Substitutions in a minibinder against Arabidopsis At3g56030

A serine flanked by hydrophobic side chains, with arginines on either side of the patch, marked the site on the target, the mitochondrial pentatricopeptide repeat-containing protein At3g56030 of Arabidopsis thaliana. Every structure and binding verdict here came from prediction rather than measurement.

Target sequence: STVNPNPTASPGRRTCVEFDNLIFKAGSSGDFEAVRRLLNSRVVNACFNTTATFKFLTNTDSYSSSLEDLRRILPQTDAGYTRKHSYETLIARLCKLGRIDDALVLINDMAIGEFGLSTCVFHPILNTLTKKNRIEEAWRVVELMRSHAIPVDVTSYNYFLTSHCYDGDVAEASRVLRKMEEEEEGVMSPDTRTYDALVLGACKSGRVEAAMAILRRMEEEGLSVLYATHAHVIGEMVESGYYALSVEFVMAYAGKDKRLDEENLGSLASKLIKRKRFKEAKMVLKEMSVRGLRMGDALREFHEKNVLQS

Starting binder sequence: SPEEVEYLLKWALERIQELAEELEKLSKETGDENLLEAAEELYLAEWLIYFALREVEKGDTEKALELIDKAMDILEEAAEKTGNEDLKRAAEELRKAIEQLREQLS

In silico complex, binder last:
Amino acid sequence: STVNPNPTASPGRRTCVEFDNLIFKAGSSGDFEAVRRLLNSRVVNACFNTTATFKFLTNTDSYSSSLEDLRRILPQTDAGYTRKHSYETLIARLCKLGRIDDALVLINDMAIGEFGLSTCVFHPILNTLTKKNRIEEAWRVVELMRSHAIPVDVTSYNYFLTSHCYDGDVAEASRVLRKMEEEEEGVMSPDTRTYDALVLGACKSGRVEAAMAILRRMEEEGLSVLYATHAHVIGEMVESGYYALSVEFVMAYAGKDKRLDEENLGSLASKLIKRKRFKEAKMVLKEMSVRGLRMGDALREFHEKNVLQS
Amino acid sequence: SPEEVEYLLKWALERIQELAEELEKLSKETGDENLLEAAEELYLAEWLIYFALREVEKGDTEKALELIDKAMDILEEAAEKTGNEDLKRAAEELRKAIEQLREQLS
């Protein structure tokens, strides 16, 4: 056998990292027959696709034909789930490179071939388009999904919601929310990312009271609270001049997660110091000290000079 | 009753959606930033009423009414800020309906 059969760190066997490095070298030199052989042999060693698998594919002119070579050899690699996963991994890589049209070519390859299409293969495409504010193109991809009877899931809608709310476009976010309600009666529920987007949108509109109501709703449903979600509210309170309220907010949520407390109180203290709200900052730093929460160097220096020495 | 709160919320949601769309359209036609700001506020009120409906589905009409109150505060502020007659009338109708419902429940 030309292949090491064990993927783990046994002496004399290739590791999954070694396979990734060999694939990178072969692909970078244009040796796609070696790439094909390495892809087939790594599976025998229980090494599968990673984010590194197709990193040799770049946007340089010297590799403009590499996709066509990959499209030629992929049907000759593996079988079943592993081959499907190689297409999915390549689609994700192409999306990272911003090559959406090429990713859609691979979608078509999968649709014509032996594989079914699923919602998850479209996620990196929708994510990339929405992050780049190519919203009309993203909706055309949704129409493509529907033309293939591929269900549009909450994750897909969250990409649109997050993009619109990041831009402060609550009108478009509302239209997306309405579409989510219409898709499948009682099947699609808002998740952590949905609430995070809505809190962000409310904050961008300067409506901290609405943001807090939405956050409270999120917590009452028992959903995990993201650091980013609390950060949206804290940032808006400080931007709007609600300094005392911001201190009350972080104190009300403190005590459940030490890491979250360190981030929330630390971030608030830093923002208050920047705004020259030293009275409020001292209150937050004193509470961090009492609770045994870690401070960054700048906060610790401020605390020692201004709180402990007083 | 929960059914009466649910009916009010669905009526309010539809009314607010219509007004938000109309204010946004009027804002684009006139260039009036106050109208755009009001439309954005109505979209946020819509989100709160959407969540109030979920509270009624869970049987918590008291929390639903809390969310309605917050949505109404937003709507009334938008009405005052813009001076828009349709918005003022809608805010008055909804507040009156909410107060009547509370009297029936008390």

The binder had 106 residues, so all higher numbers belong to the target. Its second helix laid Y43, L44, W47, Y50 and F51 across the site, with W47 hydrogen bonded to that serine, S174. The first helix faced R175 and R178, and the third reached R207, A213 and E220.

Trial 1 made D73K in the third helix, where the aspartate had no lasting contact with the target. The variant was predicted to bind no differently, and the starting sequence remained the working design. The lysine also found no partner, which probably made the charge reversal unimportant.

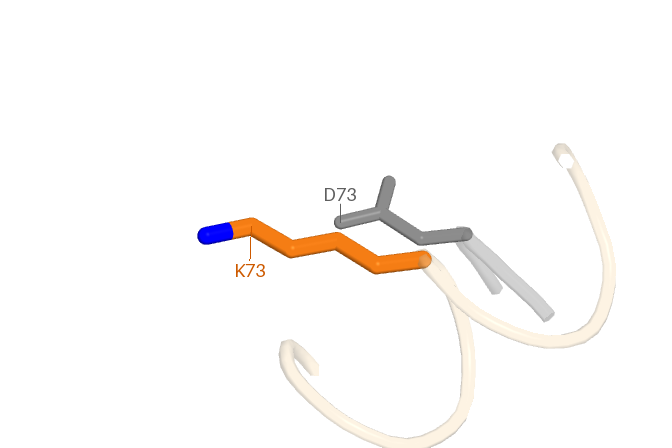
D73K, with no target residue near enough to draw; close-ups show the old side chain in gray, the new one in orange and target residues in blue. Each close-up shows one of several predicted models, with close polar atoms joined by dashes; only those that persist from model to model count as bonds in the text.

Trial 2 combined E18K and E55K. E18 made no steady contact, while E55 formed a salt bridge with R217 and lay near the like-charged E220. The computed verdict was that binding probably worsened, and neither substitution was kept. K55 rested against the positive R217, and the binder's E21 lost its bridges to R175 and R178. Either effect could have contributed.

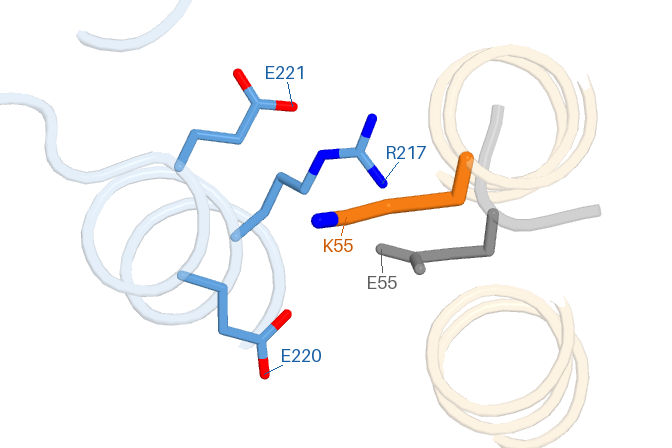
E55K beside target residues R217, E220 and E221.

Trial 3 made E21D, shortening the first-helix glutamate that bridged R175 and R178. Predicted binding surpassed that of the working design, and D21 was carried forward. The aspartate held only the bridge to R178, so the contacts did not readily explain the gain.

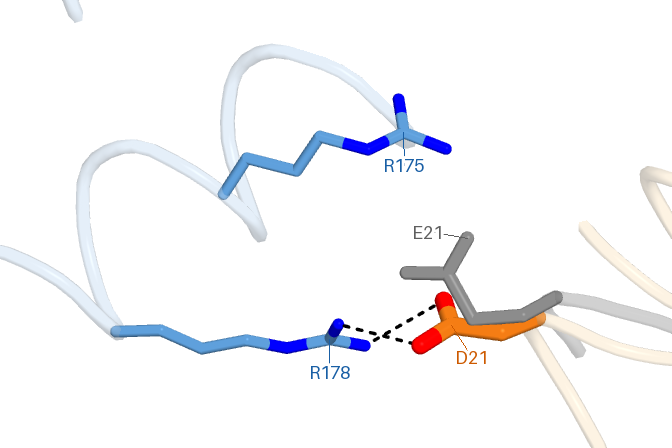
E21D with the target's R175 and R178.

Trial 4 paired E55K with E57K. E55 bridged R217 but sat near the acidic E220 and E221, and E57 had no regular partner. Modelled engagement of the target intensified, and both lysines joined the working design. K55 lay against R217, K57 stayed free, and D21 picked up a bridge to R175. Removing negative charge near the target's glutamates may have helped, but E55K had also been in the pair rejected in trial 2, and neither substitution could be credited alone.

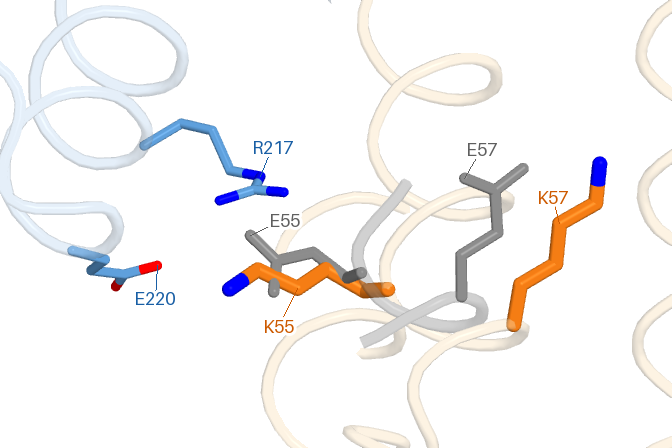
E55K and E57K with the target's R217 and E220.

Trial 5 made D21E and Y50W. D21 bridged R175 and R178, while Y50 touched L177, E181 and P190 and hydrogen bonded to E181. As a result of the pair, predicted affinity was lost, and both were dropped. The new residues kept the same partners, leaving the loss unexplained, although the bulkier tryptophan or the longer acid may have fitted less comfortably.

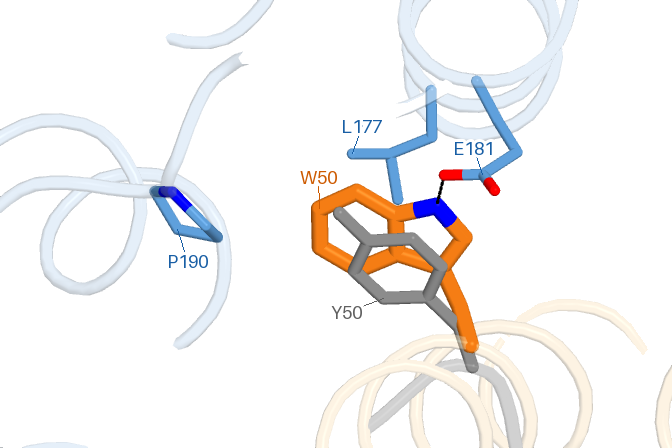
Y50W among target residues L177, E181 and P190.

Trial 6 made Y43L and L44V in the second helix. Y43 covered V170, A171 and S174 and hydrogen bonded to R175, and L44 lay against A202, R207 and A210. This variant was predicted to bind far worse and was discarded. It could not be placed reliably on the target, so its contacts were unknown. Leucine lacks tyrosine's ring and hydroxyl, and valine is shorter than leucine and less suited to a helix, so either could have loosened the packing.

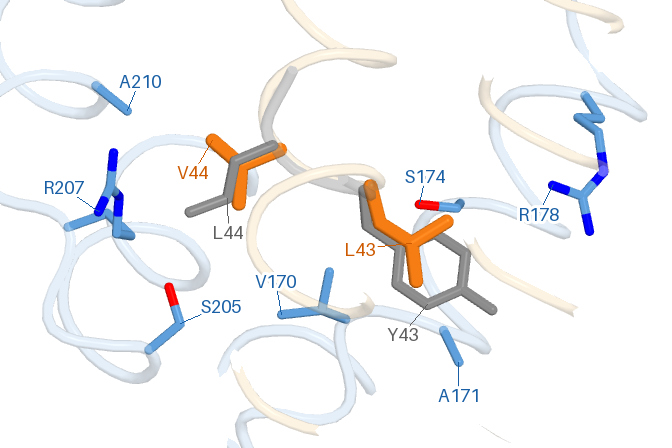
Y43L and L44V with target residues including V170, A171, S174, R207 and A210.

Trial 7 applied D73K to the updated working design, in which D73 still lacked a partner. The predicted verdict on binding was steady, and the aspartate stayed. Despite some shifts elsewhere around R207, K73 made no lasting contact, consistent with a position outside the interface.

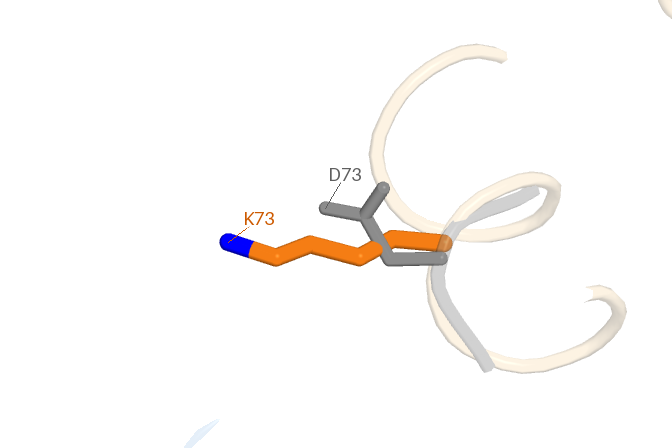
D73K, with no target residue within drawing distance.

Trial 8 made E41D, at a second-helix glutamate that both leaned on R207 and formed a salt bridge with it. Computed binding exceeded that of the working design, and D41 was adopted. It kept the bridge without the packing, while in the third helix K63 gained a bridge to E220 and L67 met R217. The shorter acid may have let the binder settle more favorably.

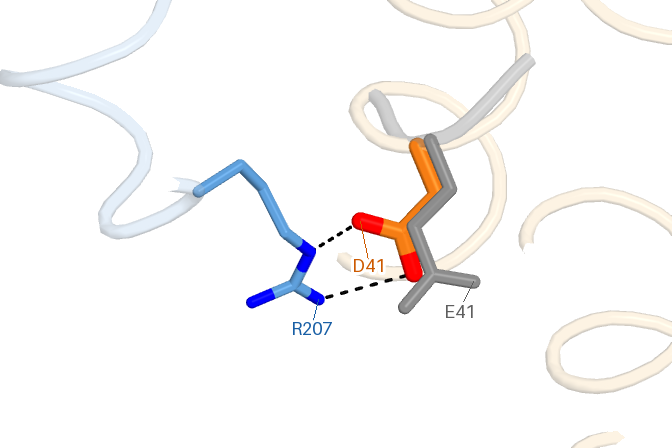
E41D next to the target's R207.

Trial 9 tested D21E alone, with D21 bridging R175 and R178 beforehand. Predicted engagement persisted essentially unchanged, and D21 was retained. The glutamate reached both arginines too. Aspartate's earlier advantage therefore seemed to depend on the surrounding sequence, and Y50W became the likelier, though unproven, cause of the loss in trial 5.

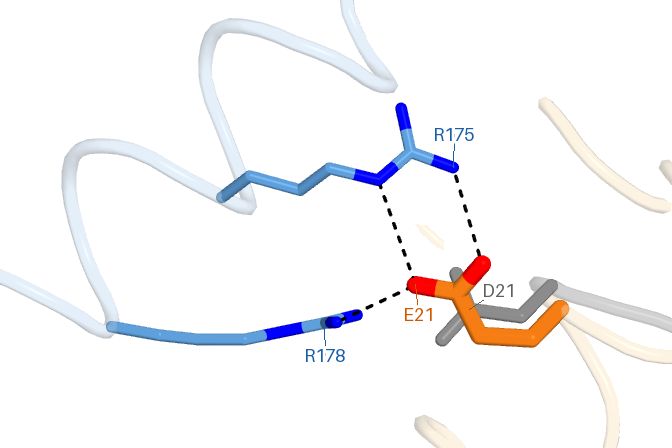
D21E with target residues R175 and R178.

Trial 10 made K63R, at a third-helix lysine that touched and bridged E220. Predicted affinity was neither gained nor lost, and the lysine stayed. Arginine preserved the bridge but came near the positive R216, and other salt bridges formed or broke around the rim. Either positive side chain appeared adequate opposite E220.

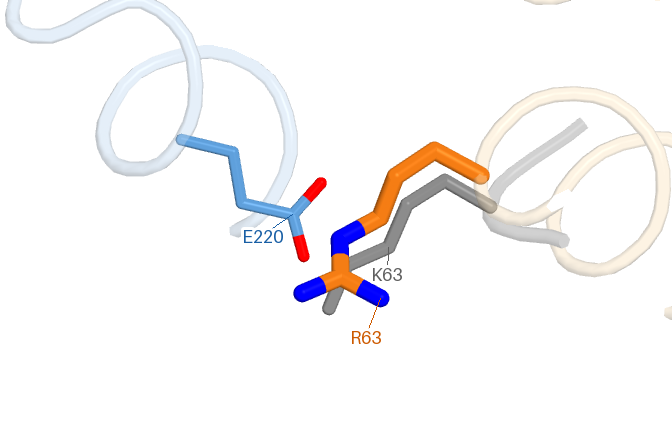
K63R facing the target's E220.

Trial 11 made A71V, at a third-helix alanine with no steady target contact. The variant was predicted to bind slightly better, and V71 was kept. Valine did not engage the target either, so the contacts offered no explanation; a change in the binder's own packing was one possibility.

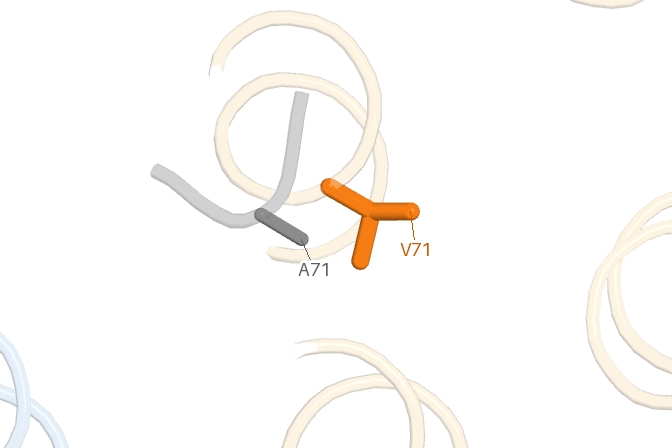
A71V, with no target residue close enough to appear.

Trial 12 combined Q17Y and R54M. Q17 rested on R178, and R54 touched P190 and hydrogen bonded to the backbone of M188. The verdict was that modelled binding worsened greatly, and both were rejected. Y17 pressed against S174 and R178 and bonded to their backbones, while M54 lay on S189 and P190. The binder's D21 and E46 both lost their bridges to R178. Tyrosine may have crowded that arginine away from its acids, and methionine could not replace the R54 hydrogen bond, but the two effects were not separated.

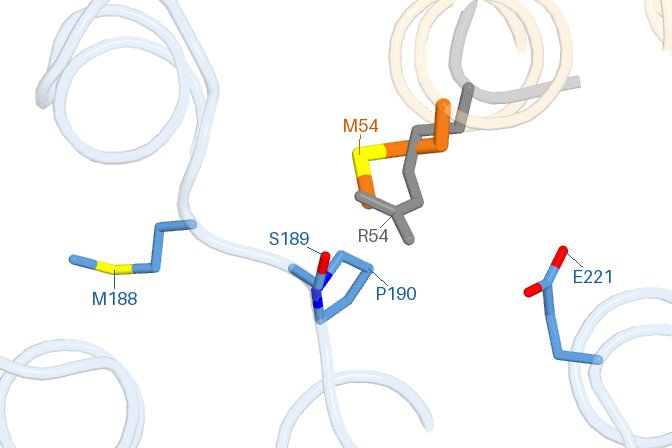
R54M near target residues M188, S189, P190 and E221.

Trial 13 made F51I, where the phenylalanine sat against Y195, L198, I214 and R217. Predicted binding edged past that of the working design, and I51 was carried forward. Isoleucine kept those contacts except L198, and the binder's K55 and E66 gained contacts with R217. A smaller hydrophobic side chain may have covered the patch adequately while leaving that arginine more room.

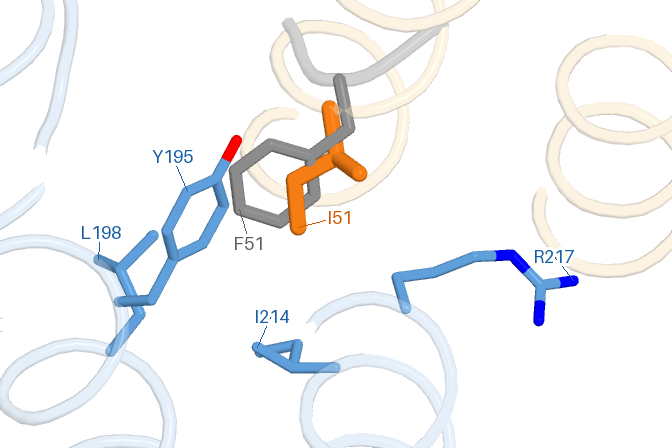
F51I among the target's Y195, L198, I214 and R217.

Trial 14 made E24L, K57Y and K63R. E24 bridged R175, K57 had no steady partner, and K63 touched and bridged E220. Computed engagement waned, and none of the three was kept. L24 only grazed A171 and R175, Y57 met V187, and R63 held on to E220, while I51 lost touch with I214 and R217. Since K63R alone had been neutral, the other two were likelier causes, plausibly through the missing bridge to R175.

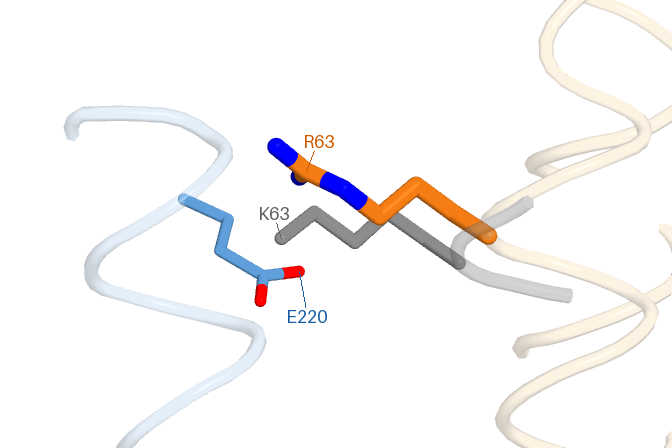
K63R alongside target residue E220.

Trial 15 made W47H and K58D. W47 spanned V170, A173, L177, L198 and G201 and hydrogen bonded to S174, and K58 bridged E221. Much of the predicted affinity was lost, and the pair was set aside. No dependable bound arrangement emerged. Histidine was probably too small and polar for the hydrophobic patch, and aspartate would have put a negative charge near E221, though their shares in the loss were unknown.

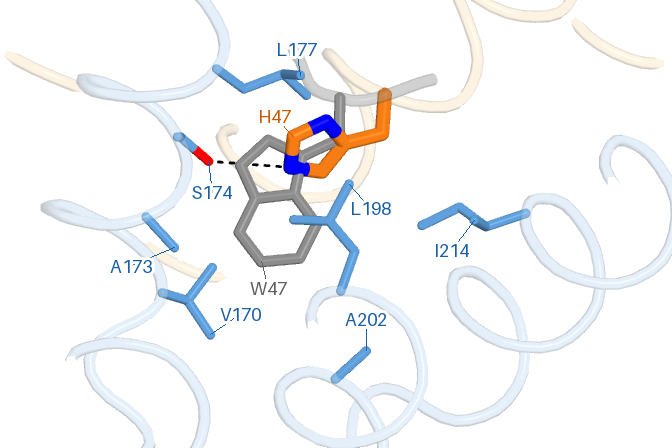
W47H with target residues including V170, A173, S174, L177 and L198.

The best design overall came from trial 13. It carried E21D, E41D, F51I, E55K, E57K and A71V, and was predicted to bind far better than the start, with a confidently modelled interface.

Final binder sequence: SPEEVEYLLKWALERIQELADELEKLSKETGDENLLEAAEDLYLAEWLIYIALRKVKKGDTEKALELIDKVMDILEEAAEKTGNEDLKRAAEELRKAIEQLREQLS

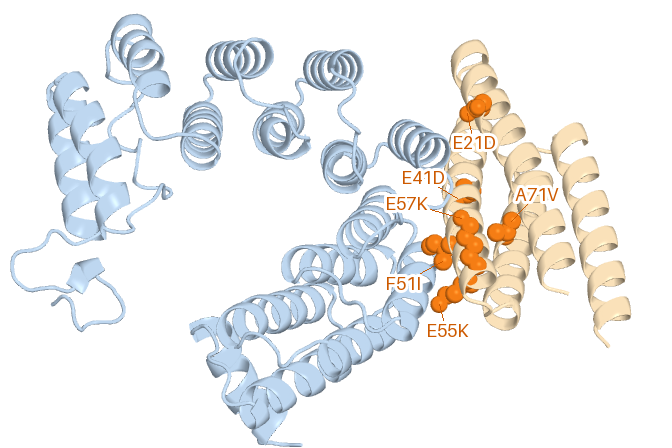
The final complex, with the target in pale blue, the binder in pale orange and the substituted side chains as orange spheres.

For this target, the predictions favored a hydrophobic stripe along the binder's second helix: Y43 over V170 and A171, L44 against A202, W47 across the patch beside S174, and Y50 against L177 and E181. Position 51 suited a hydrophobic side chain, with isoleucine slightly ahead of phenylalanine. Around the stripe they favored complementary charge, with acids at 21, 24 and 46 facing R175 and R178, a short acid at 41 facing R207, and positive residues at 54, 55, 58 and 63 near E184, E220 and E221. Lysine at 55 was favored only in company with K57.

The predictions argued against shrinking 43, 44 or 47, enlarging 17 or 50, and removing or reversing the charges at 24, 54 or 58. Each of those warnings came from combined substitutions, so it applied more firmly to the combination than to any single position.